Our target is a bacterial virulence factor domain-containing protein.

Target sequence: MQEFLARISQRRAASRSGRLRGSGILTRYQILYWKTVPAQVKVFPESGRPLTRLMPDRFQAEIDRMAMEQGLAGTDDYLNQWQWTAKLERSGNPAQVLEALIQELEAEWNSRSSE

Starting nanobody, numbered sequentially along the chain: QVQLVESGGGLVQPGGSLRLSCVDSRSDISISVLNWYRQAPGKERELVAALLLAGATNYADSVKGRFTISRDNAKNTVYLQMRDLKPEDTAVYYCNLVNVFTKRRSPWGQGTQVTVSS

Predicted starting complex, target first:
């Protein structure tokens, strides 16, 4: 789990470095995972409250399935699998970043399932 | 201050049925793991049933096949349907919600007494 989150943070930090050219707007964000399954995206505007978006329902269904298969349902170990990434940055305004992250995470997930 | 309010308990004969309800106007049950616990006199509080966000359930072995946890998101209400009640089910029943995003557990309510006696 921690190794997975570290790899995600490192990969996305490298992508940010190559993307600082556009409008100059950087939006901070975090992704919530249960083990390796993304569940929610949070973005942080310069002012105002964070914006959040749940992943499509099938992601939570997969989390439930994995939790049952692994005997974690109703345990502290289940709760301990919920982890936010470090705060990361990428180019775009908050709405653009939120939409892009959802689409990228969904596409990545679909690629795993089709293989 | 309004907290979780459990209701639906009472005195029943062995083999009877009860449906417990739990309401919290301040929590969003759709983003929480929903739990029922019970505590019999002199015993520690134990998990009876859990309902995960997409509908998966887990039950204590002693109640499997007899108890069903469910929810009504429109009413923000959690239920525990109890059938074929036994004297060992006698306890105070508590619901408890855990917000999966903050990992915060709801405060405990007063619970509802279930007494199974011939």
């Amino acid at each position: 789990m921690q190794e997975f989150l570290a790899r995600i943070s490192q990969r996305r930090a490298a992508s940010r470095s190559g993307r600082l050219r556009g409008s100059g707007i950087l939006t901070r964000y975090q992704i919530l995972y249960w083990k390796t399954v993304p569940a929610q995206v949070k973005v942080f505007p310069e002012s105002g409250r964070p914006l959040t978006r749940l992943m499509p329902d099938r992601f939570q269904a997969e989390i439930d399935r994995m939790a049952m298969e692994q005997g974690l349902a109703g345990t502290d170990d289940y709760l301990n699998q919920w982890q936010w990434t470090a705060k990361l940055e990428r180019s775009g305004n908050p709405a653009q970043v939120l939409e892009a992250l959802i689409q990228e995470l969904e596409a990545e997930w679909n690629s795993r399932s089709s293989e | 201050q309004v907290q979780l309010v459990e209701s639906g308990g009472g005195l029943v004969q062995p083999g009877g049925s009860l449906r417990l309800s739990c309401v919290d106007s301040r929590s969003d049950i759709s983003i929480s793991v929903l739990n029922w616990y019970r505590q019999a006199p002199g015993k520690e509080r134990e998990l009876v049933a859990a309902l995960l966000l997409a509908g998966a359930t887990n039950y204590a072995d002693s109640v499997k096949g007899r108890f069903t946890i469910s929810r009504d998101n429109a009413k923000n209400t959690v239920y525990l349907q109890m059938r074929d009640l036994k004297p060992e089910d006698t306890a105070v029943y508590y619901c408890n919600l855990v917000n999966v995003f903050t990992k915060r557990r709801s405060p405990w309510g007063q619970g509802t007494q279930v007494t199974v006696s011939s």

Every structure and binding effect here is computed, and would need experiments to confirm it.

## Mutant 1: Leu53His and Val100Ile

The Leu53His, Val100Ile variant is predicted to bind the target worse than our starting design. Originally, Leu53 in the binder's CDR2 loop rests against target Gln60, and Val100 in CDR3 against target Trp82. The mutant yields no reliable pose, so we cannot trace its contacts or blame either change. The starting design remains the current lead.

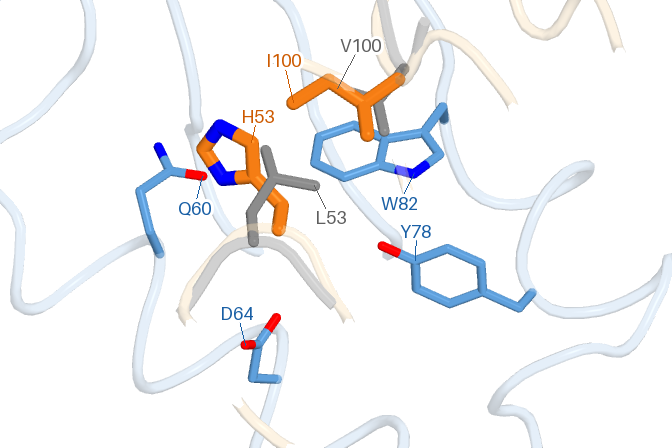
Leu53His and Val100Ile near target Gln60 and Trp82, with old side chains gray, new ones orange and target residues blue. Throughout, dashed lines are the polar contacts of just the one model drawn; the discussion ignores those that don't recur across predictions.

## Mutant 2: Leu53His and Ala54Pro

With Leu53His and Ala54Pro, predicted binding is far weaker than in the current lead. Binder Ala54 normally touches Gln60, Ala61 and Asp64 on a target helix, and its backbone hydrogen-bonds to Asp64. Proline has no backbone NH to donate, which could matter here. But the pose is again uncertain, and His53 may share the blame.

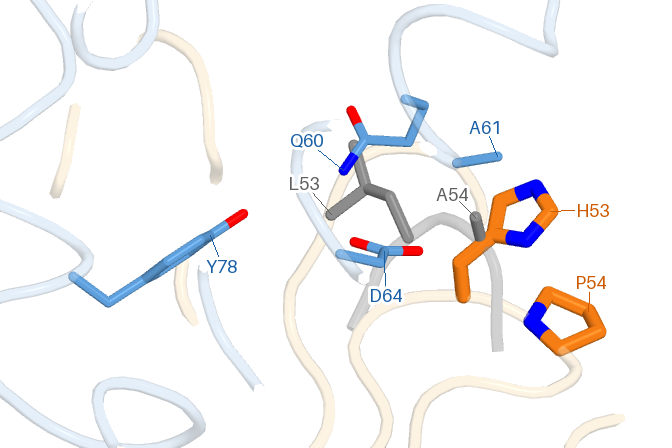
Leu53His and Ala54Pro beside target Gln60, Ala61 and Asp64.

## Mutant 3: Val100Pro and Lys103Ile

In terms of predicted binding, Val100Pro with Lys103Ile is an improvement. In CDR3, Pro100 trades valine's Trp82 contact for a backbone hydrogen bond to target Gln40. Ile103 gives up lysine's hydrogen bond to the Trp82 backbone, but lies against target Leu32, Trp82 and Trp84, a greasy patch that plausibly suits it. The binder's framework Tyr37 also gains a hydrogen bond to the target's Gly74 backbone. We cannot divide the credit, and we carry both changes forward.

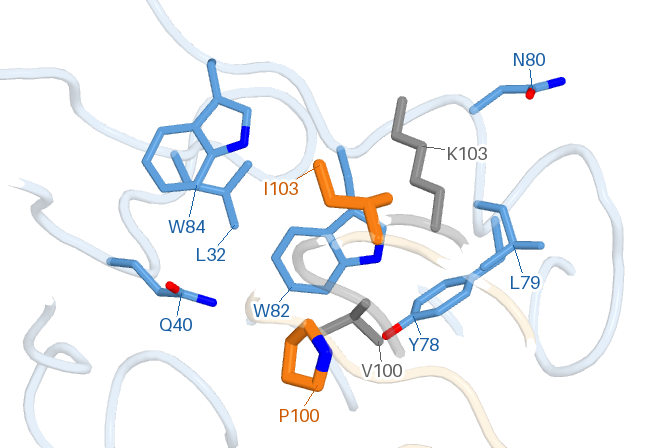
Val100Pro and Lys103Ile with target Leu32, Gln40, Trp82 and Trp84.

## Mutant 4: Ala54Leu and Pro100Met

For Ala54Leu with Pro100Met, the computed verdict is destabilizing for binding. Binder Leu54 keeps its backbone bond to Asp64 but stops packing against it, while Met100 keeps the Gln40 bond and reaches Trp82. Binder Leu53 loses its contacts with Asp64 and Trp82. Extra bulk may unsettle the loops, though either change could be responsible.

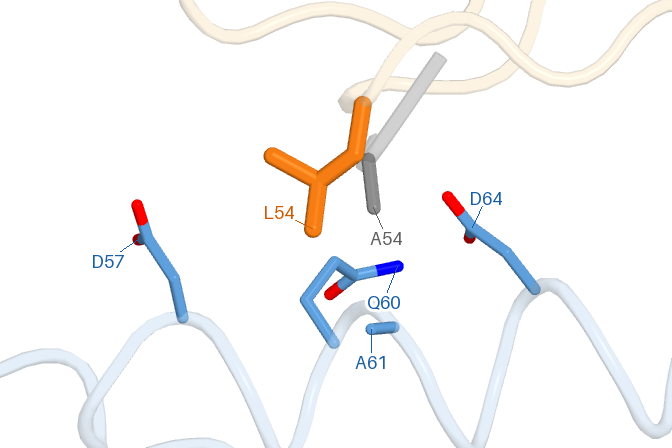
Ala54Leu beside target Gln60, Ala61 and Asp64.

## Mutant 5: Phe101Tyr

The Phe101Tyr variant is expected to bind far better. At this CDR3 position, phenylalanine lies against target Gln40, Thr52 and Leu54. Tyrosine keeps the first two and adds a backbone hydrogen bond to Trp84, in a target strand. That bond may anchor the loop, but it does not use the new hydroxyl, so the side chain's role is unclear. This becomes the current lead.

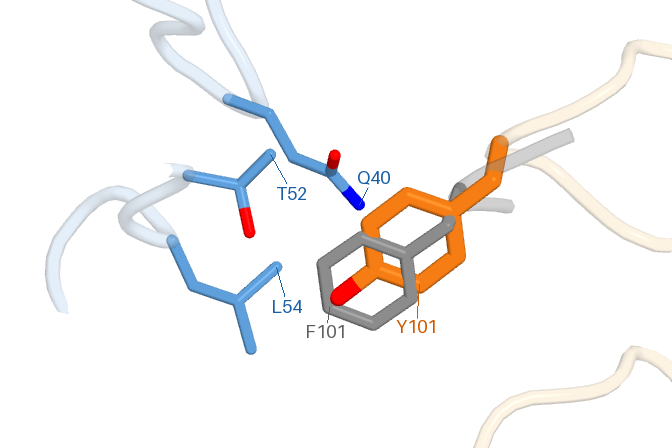
Phe101Tyr with target Gln40, Thr52 and Leu54.

## Mutant 6: Leu53Phe and Ile103Thr

With Leu53Phe and Ile103Thr, the modelled interaction is far weaker than in the current lead. Binder Phe53 keeps Gln60 but leaves Trp82, picking up target Asp57 and a backbone bond to Asp64. The smaller, more polar Thr103 keeps Trp82 but loses Leu79. Binder Val33 also loses target Tyr78. Together, the changes seem to erode hydrophobic packing.

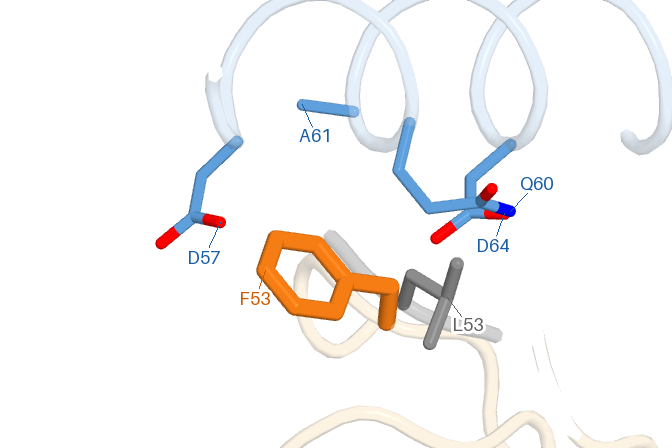
Leu53Phe near target Asp57, Gln60 and Asp64, with the old binder laid onto the new pose.

## Mutant 7: Arg105Asn

Arg105Asn is a large step backward in predicted binding. Arg105, in CDR3, forms a salt bridge with target Asp76. Asparagine is shorter and uncharged, and only grazes Leu79. With just one change, we can reasonably infer that the charge pair matters.

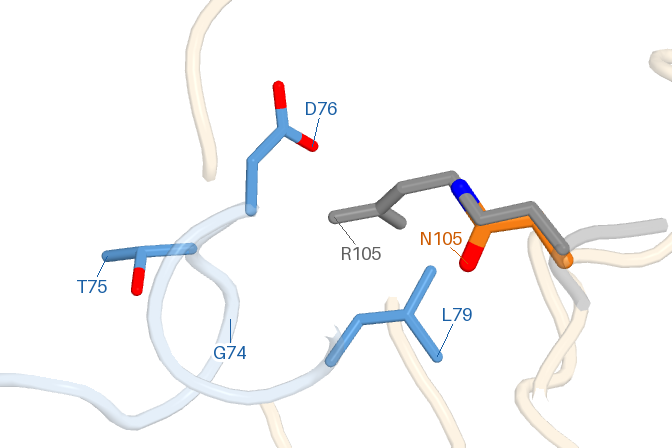
Arg105Asn near target Asp76 and Leu79.

## Mutant 8: Val33Ala

Val33Ala is computed to stabilize binding. Both side chains at this CDR1 position touch target Tyr78. With alanine, binder Leu52 also meets Tyr78, and binder Val98 meets Leu79. Trimming the side chain may let its neighbors settle closer to this helix. We keep Ala33 in the current lead.

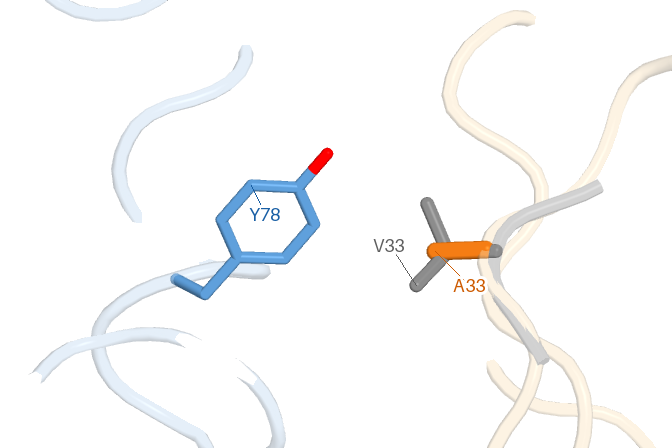
Val33Ala against target Tyr78.

## Mutant 9: Ala54Asn

The Ala54Asn variant is predicted to bind far worse. Asparagine holds on to target Asp64 but loses alanine's contacts with Gln60 and Ala61. Next door, binder Gly55 loses its backbone bond to Asp64, while Leu52 and Leu53 part from Tyr78 and Trp82. This stretch of CDR2 seems to need a small residue to fit the helix.

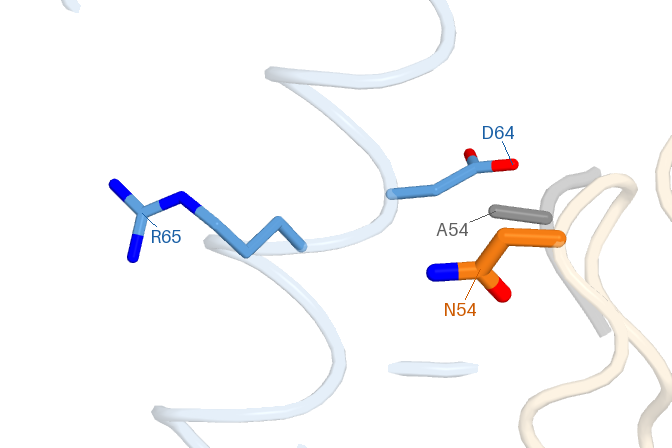
Ala54Asn near target Asp64 and Arg65, with the old binder laid onto the new pose.

## Mutant 10: Ile29Val and Tyr101Phe

With Ile29Val and Tyr101Phe, predicted binding is about as strong as in the current lead. Position 29, in CDR1, makes no stable contact either way. In the current lead, Tyr101 hydrogen-bonds to target Lys42 and lies against Lys42 and Trp84. Phenylalanine moves to target Leu32, Gln40 and Leu54, yet keeps the backbone bond to Trp84. So the hydroxyl looks dispensable here, despite the earlier gain, and we keep the current lead.

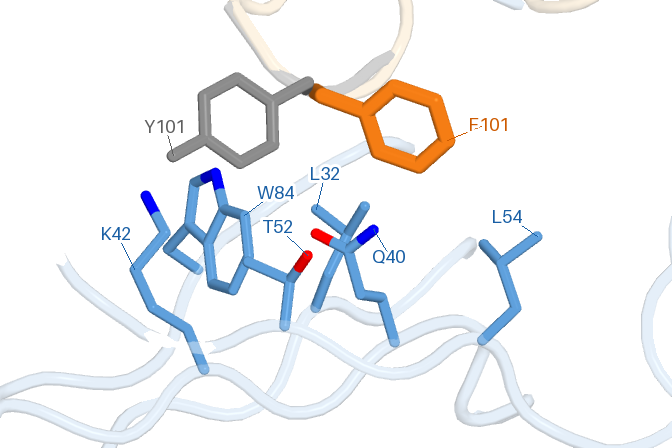
Tyr101Phe among target Leu32, Gln40, Lys42, Leu54 and Trp84.

## Mutant 11: Arg104Glu

Arg104Glu is neither a gain nor a loss in predicted binding. Both side chains merely brush target Leu79. Unlike its CDR3 neighbor Arg105, this arginine has no salt bridge to the target, which may be why reversing its charge is tolerated.

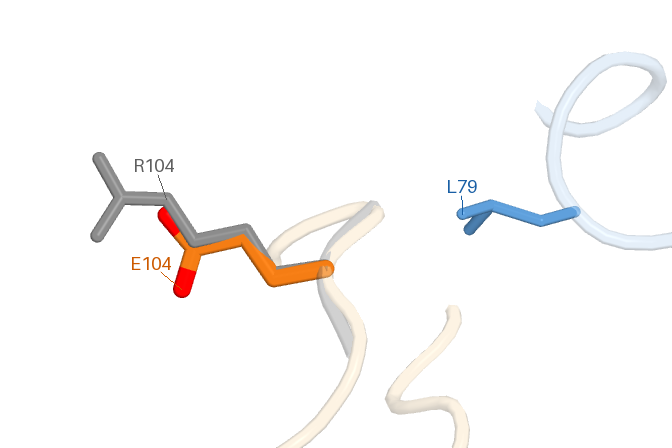
Arg104Glu near target Leu79.

## Mutant 12: Pro100Leu

For Pro100Leu, the computed verdict is strongly destabilizing. In the current lead, Pro100 sits against target Trp82. Leucine instead touches target Leu54 and makes a backbone bond to Gln40. Meanwhile binder Ala50, Leu52 and Leu53 lose Ala73, Tyr78 and Trp82, respectively. Proline's rigid ring may hold CDR3 in a shape that lets the other loops seat well.

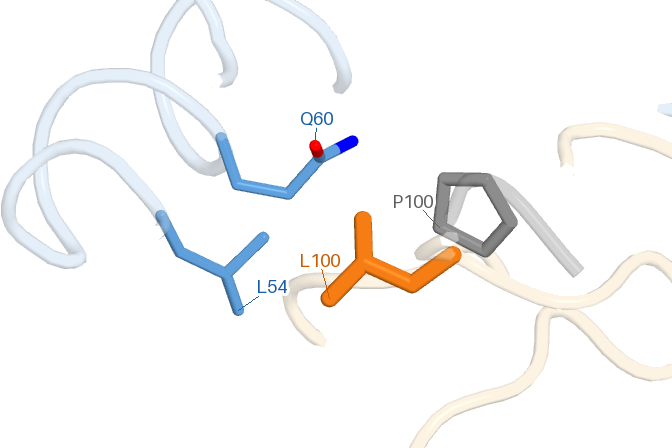
Pro100Leu near target Leu54 and Gln60, with the old binder laid onto the new pose.

## Mutant 13: Asn35His and Asn58Lys

The Asn35His, Asn58Lys variant is predicted to bind less well than the current lead. Position 35, in CDR1, only skims target Gly74 with either residue. In CDR2, Asn58 touches target Met68 and Ala73 and hydrogen-bonds to the Ala73 backbone, whereas lysine keeps only Met68. Losing that short amide's bond is a plausible cause, although His35 may contribute.

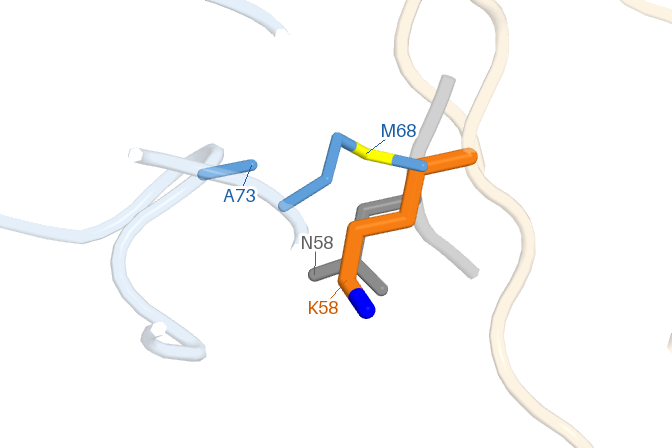
Asn58Lys beside target Met68 and Ala73.

## Mutant 14: Tyr101Gly and Ile103Met

With Tyr101Gly and Ile103Met, the modelled interaction is about as strong as in the current lead. Gly101 sheds all of tyrosine's side-chain contacts but keeps the backbone bond to Trp84. Met103 extends from target Trp82 to Gln83 and Trp84. Methionine may be compensating, or the backbone may be what counts at 101. Neither change is kept.

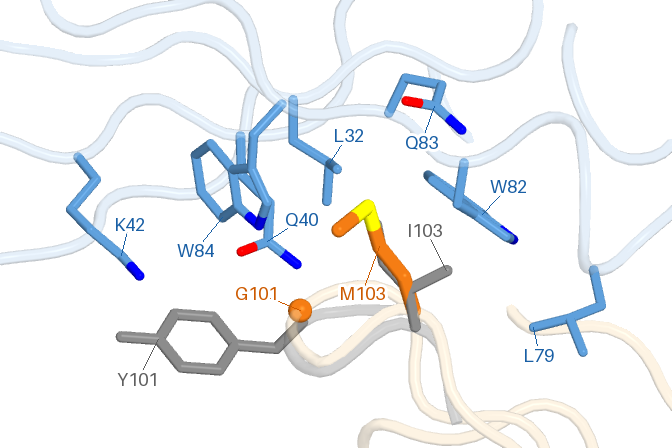
Tyr101Gly and Ile103Met with target Lys42, Trp82, Gln83 and Trp84.

## Mutant 15: Asn35Trp

In predicted binding, Asn35Trp is a major setback. Where asparagine hardly reaches target Gly74, tryptophan presses against Ala73, Gly74 and Tyr78. But binder Asn58 loses its hydrogen bond to Ala73, and Tyr101 its backbone bond to Trp84. The big ring probably acts as a wedge, adding local contact while displacing other anchors.

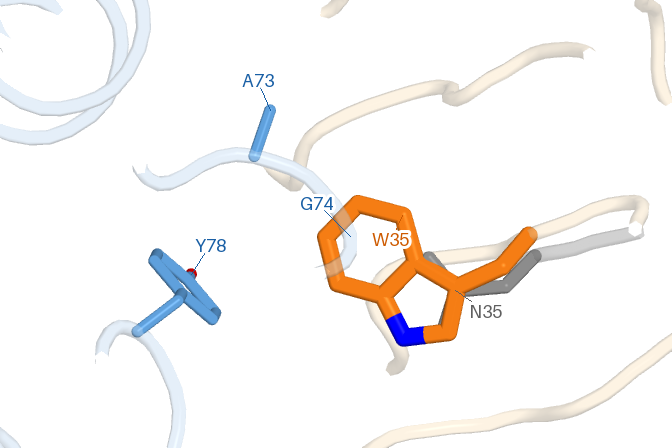
Asn35Trp against target Ala73, Gly74 and Tyr78.

## Mutant 16: Pro100Ala

Pro100Ala is computed to destabilize binding. Like leucine, alanine swaps Trp82 for target Leu54 and a backbone bond to Gln40. Binder Ala50 and Leu52 again lose Ala73 and Tyr78, and Tyr101 loses its bond to Trp84. Since small and large replacements both fall short, proline's hold on the backbone is a likelier explanation than size alone.

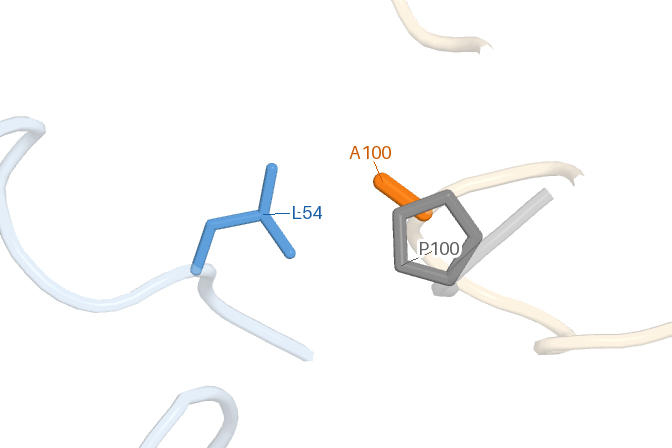
Pro100Ala near target Leu54, with the old binder laid onto the new pose.

## Mutant 17: Thr57Gly and Tyr101Ser

The Thr57Gly, Tyr101Ser variant is expected to bind about as well as the current lead. Binder position 57, in CDR2, stays at the fringe of target Met68. Ser101 hydrogen-bonds to Gln40 instead of Lys42, and the backbone bond to Trp84 survives. Once more, the aromatic ring appears optional.

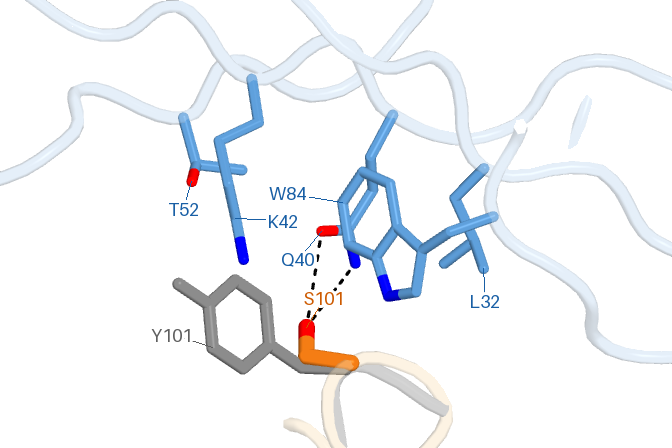
Tyr101Ser with target Gln40, Lys42 and Trp84.

## Mutant 18: Thr57Leu

With Thr57Leu, predicted binding is about as strong as before. Leucine, like threonine, scarcely meets target Met68. A greasier side chain presumably earns nothing when it has so little to pack against.

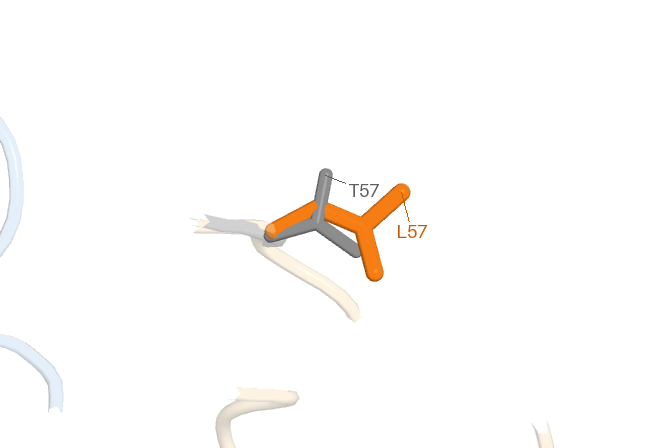
Thr57Leu, with no target residue close enough to be drawn.

## Mutant 19: Gly55Glu and Tyr101Asn

Gly55Glu with Tyr101Asn is neither a gain nor a loss in predicted binding. Binder Glu55 preserves glycine's backbone bond to target Asp64. Asn101 exchanges Lys42 for a hydrogen bond to Gln40 and keeps the backbone bond to Trp84. Both positions seem to work mainly through the backbone, and the current lead stands.

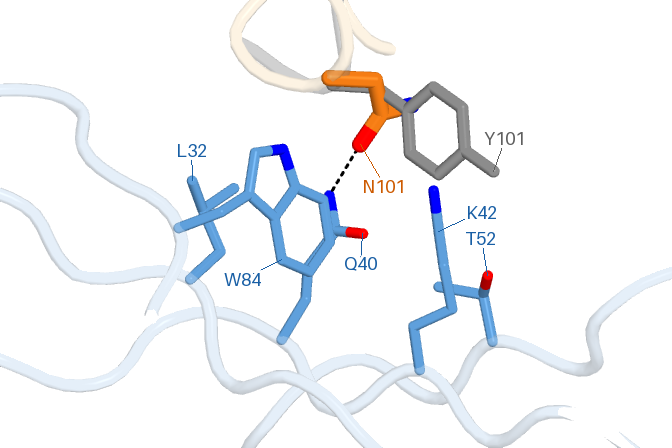
Tyr101Asn with target Gln40, Lys42 and Trp84.

## What this target wants

Our best design is mutant 8, carrying Val33Ala, Val100Pro, Phe101Tyr and Lys103Ile. It is predicted to bind far better than the start, with a confidently modelled interface.

Final sequence: QVQLVESGGGLVQPGGSLRLSCVDSRSDISISALNWYRQAPGKERELVAALLLAGATNYADSVKGRFTISRDNAKNTVYLQMRDLKPEDTAVYYCNLVNPYTIRRSPWGQGTQVTVSS

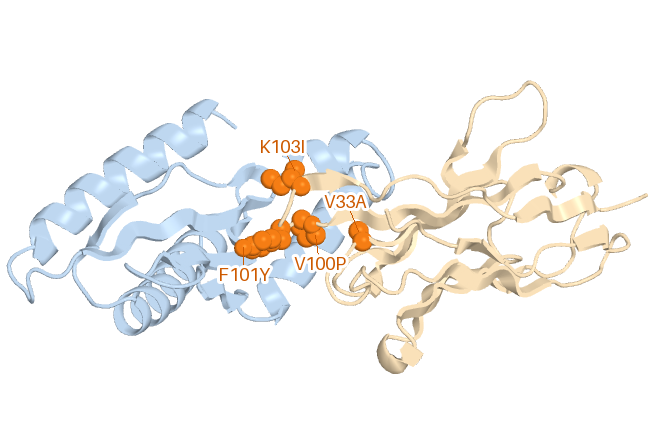
The final complex, with the target pale blue, the binder pale orange and side chains that differ from the start as orange spheres.

In CDR1, the predictions favor a small Ala33 against target Tyr78. In CDR2, they favor a compact Ala54, with the backbone of residues 54 to 56 bonding to target Asp64. Leu52 and Leu53 supply hydrophobic packing, and Asn58 bonds to the target's Ala73 backbone, as framework Tyr37 does to Gly74.

In CDR3, they favor a rigid Pro100 and a hydrophobic residue at 103 against target Trp82, with a positive Arg105 facing Asp76. Position 101 supplies a backbone bond to target Trp84. Tyrosine brings a large predicted gain there, but several other side chains hold level in paired changes. Binder positions 29, 55, 57 and 104 also tolerate the changes tried.

The predictions argue against bulk at binder positions 35 and 54, replacing Pro100, and breaking the Arg105 salt bridge. Histidine or phenylalanine at 53 also looks unfavorable, though neither is tested alone. Above all, they favor keeping the whole interface seated over adding contacts in one spot.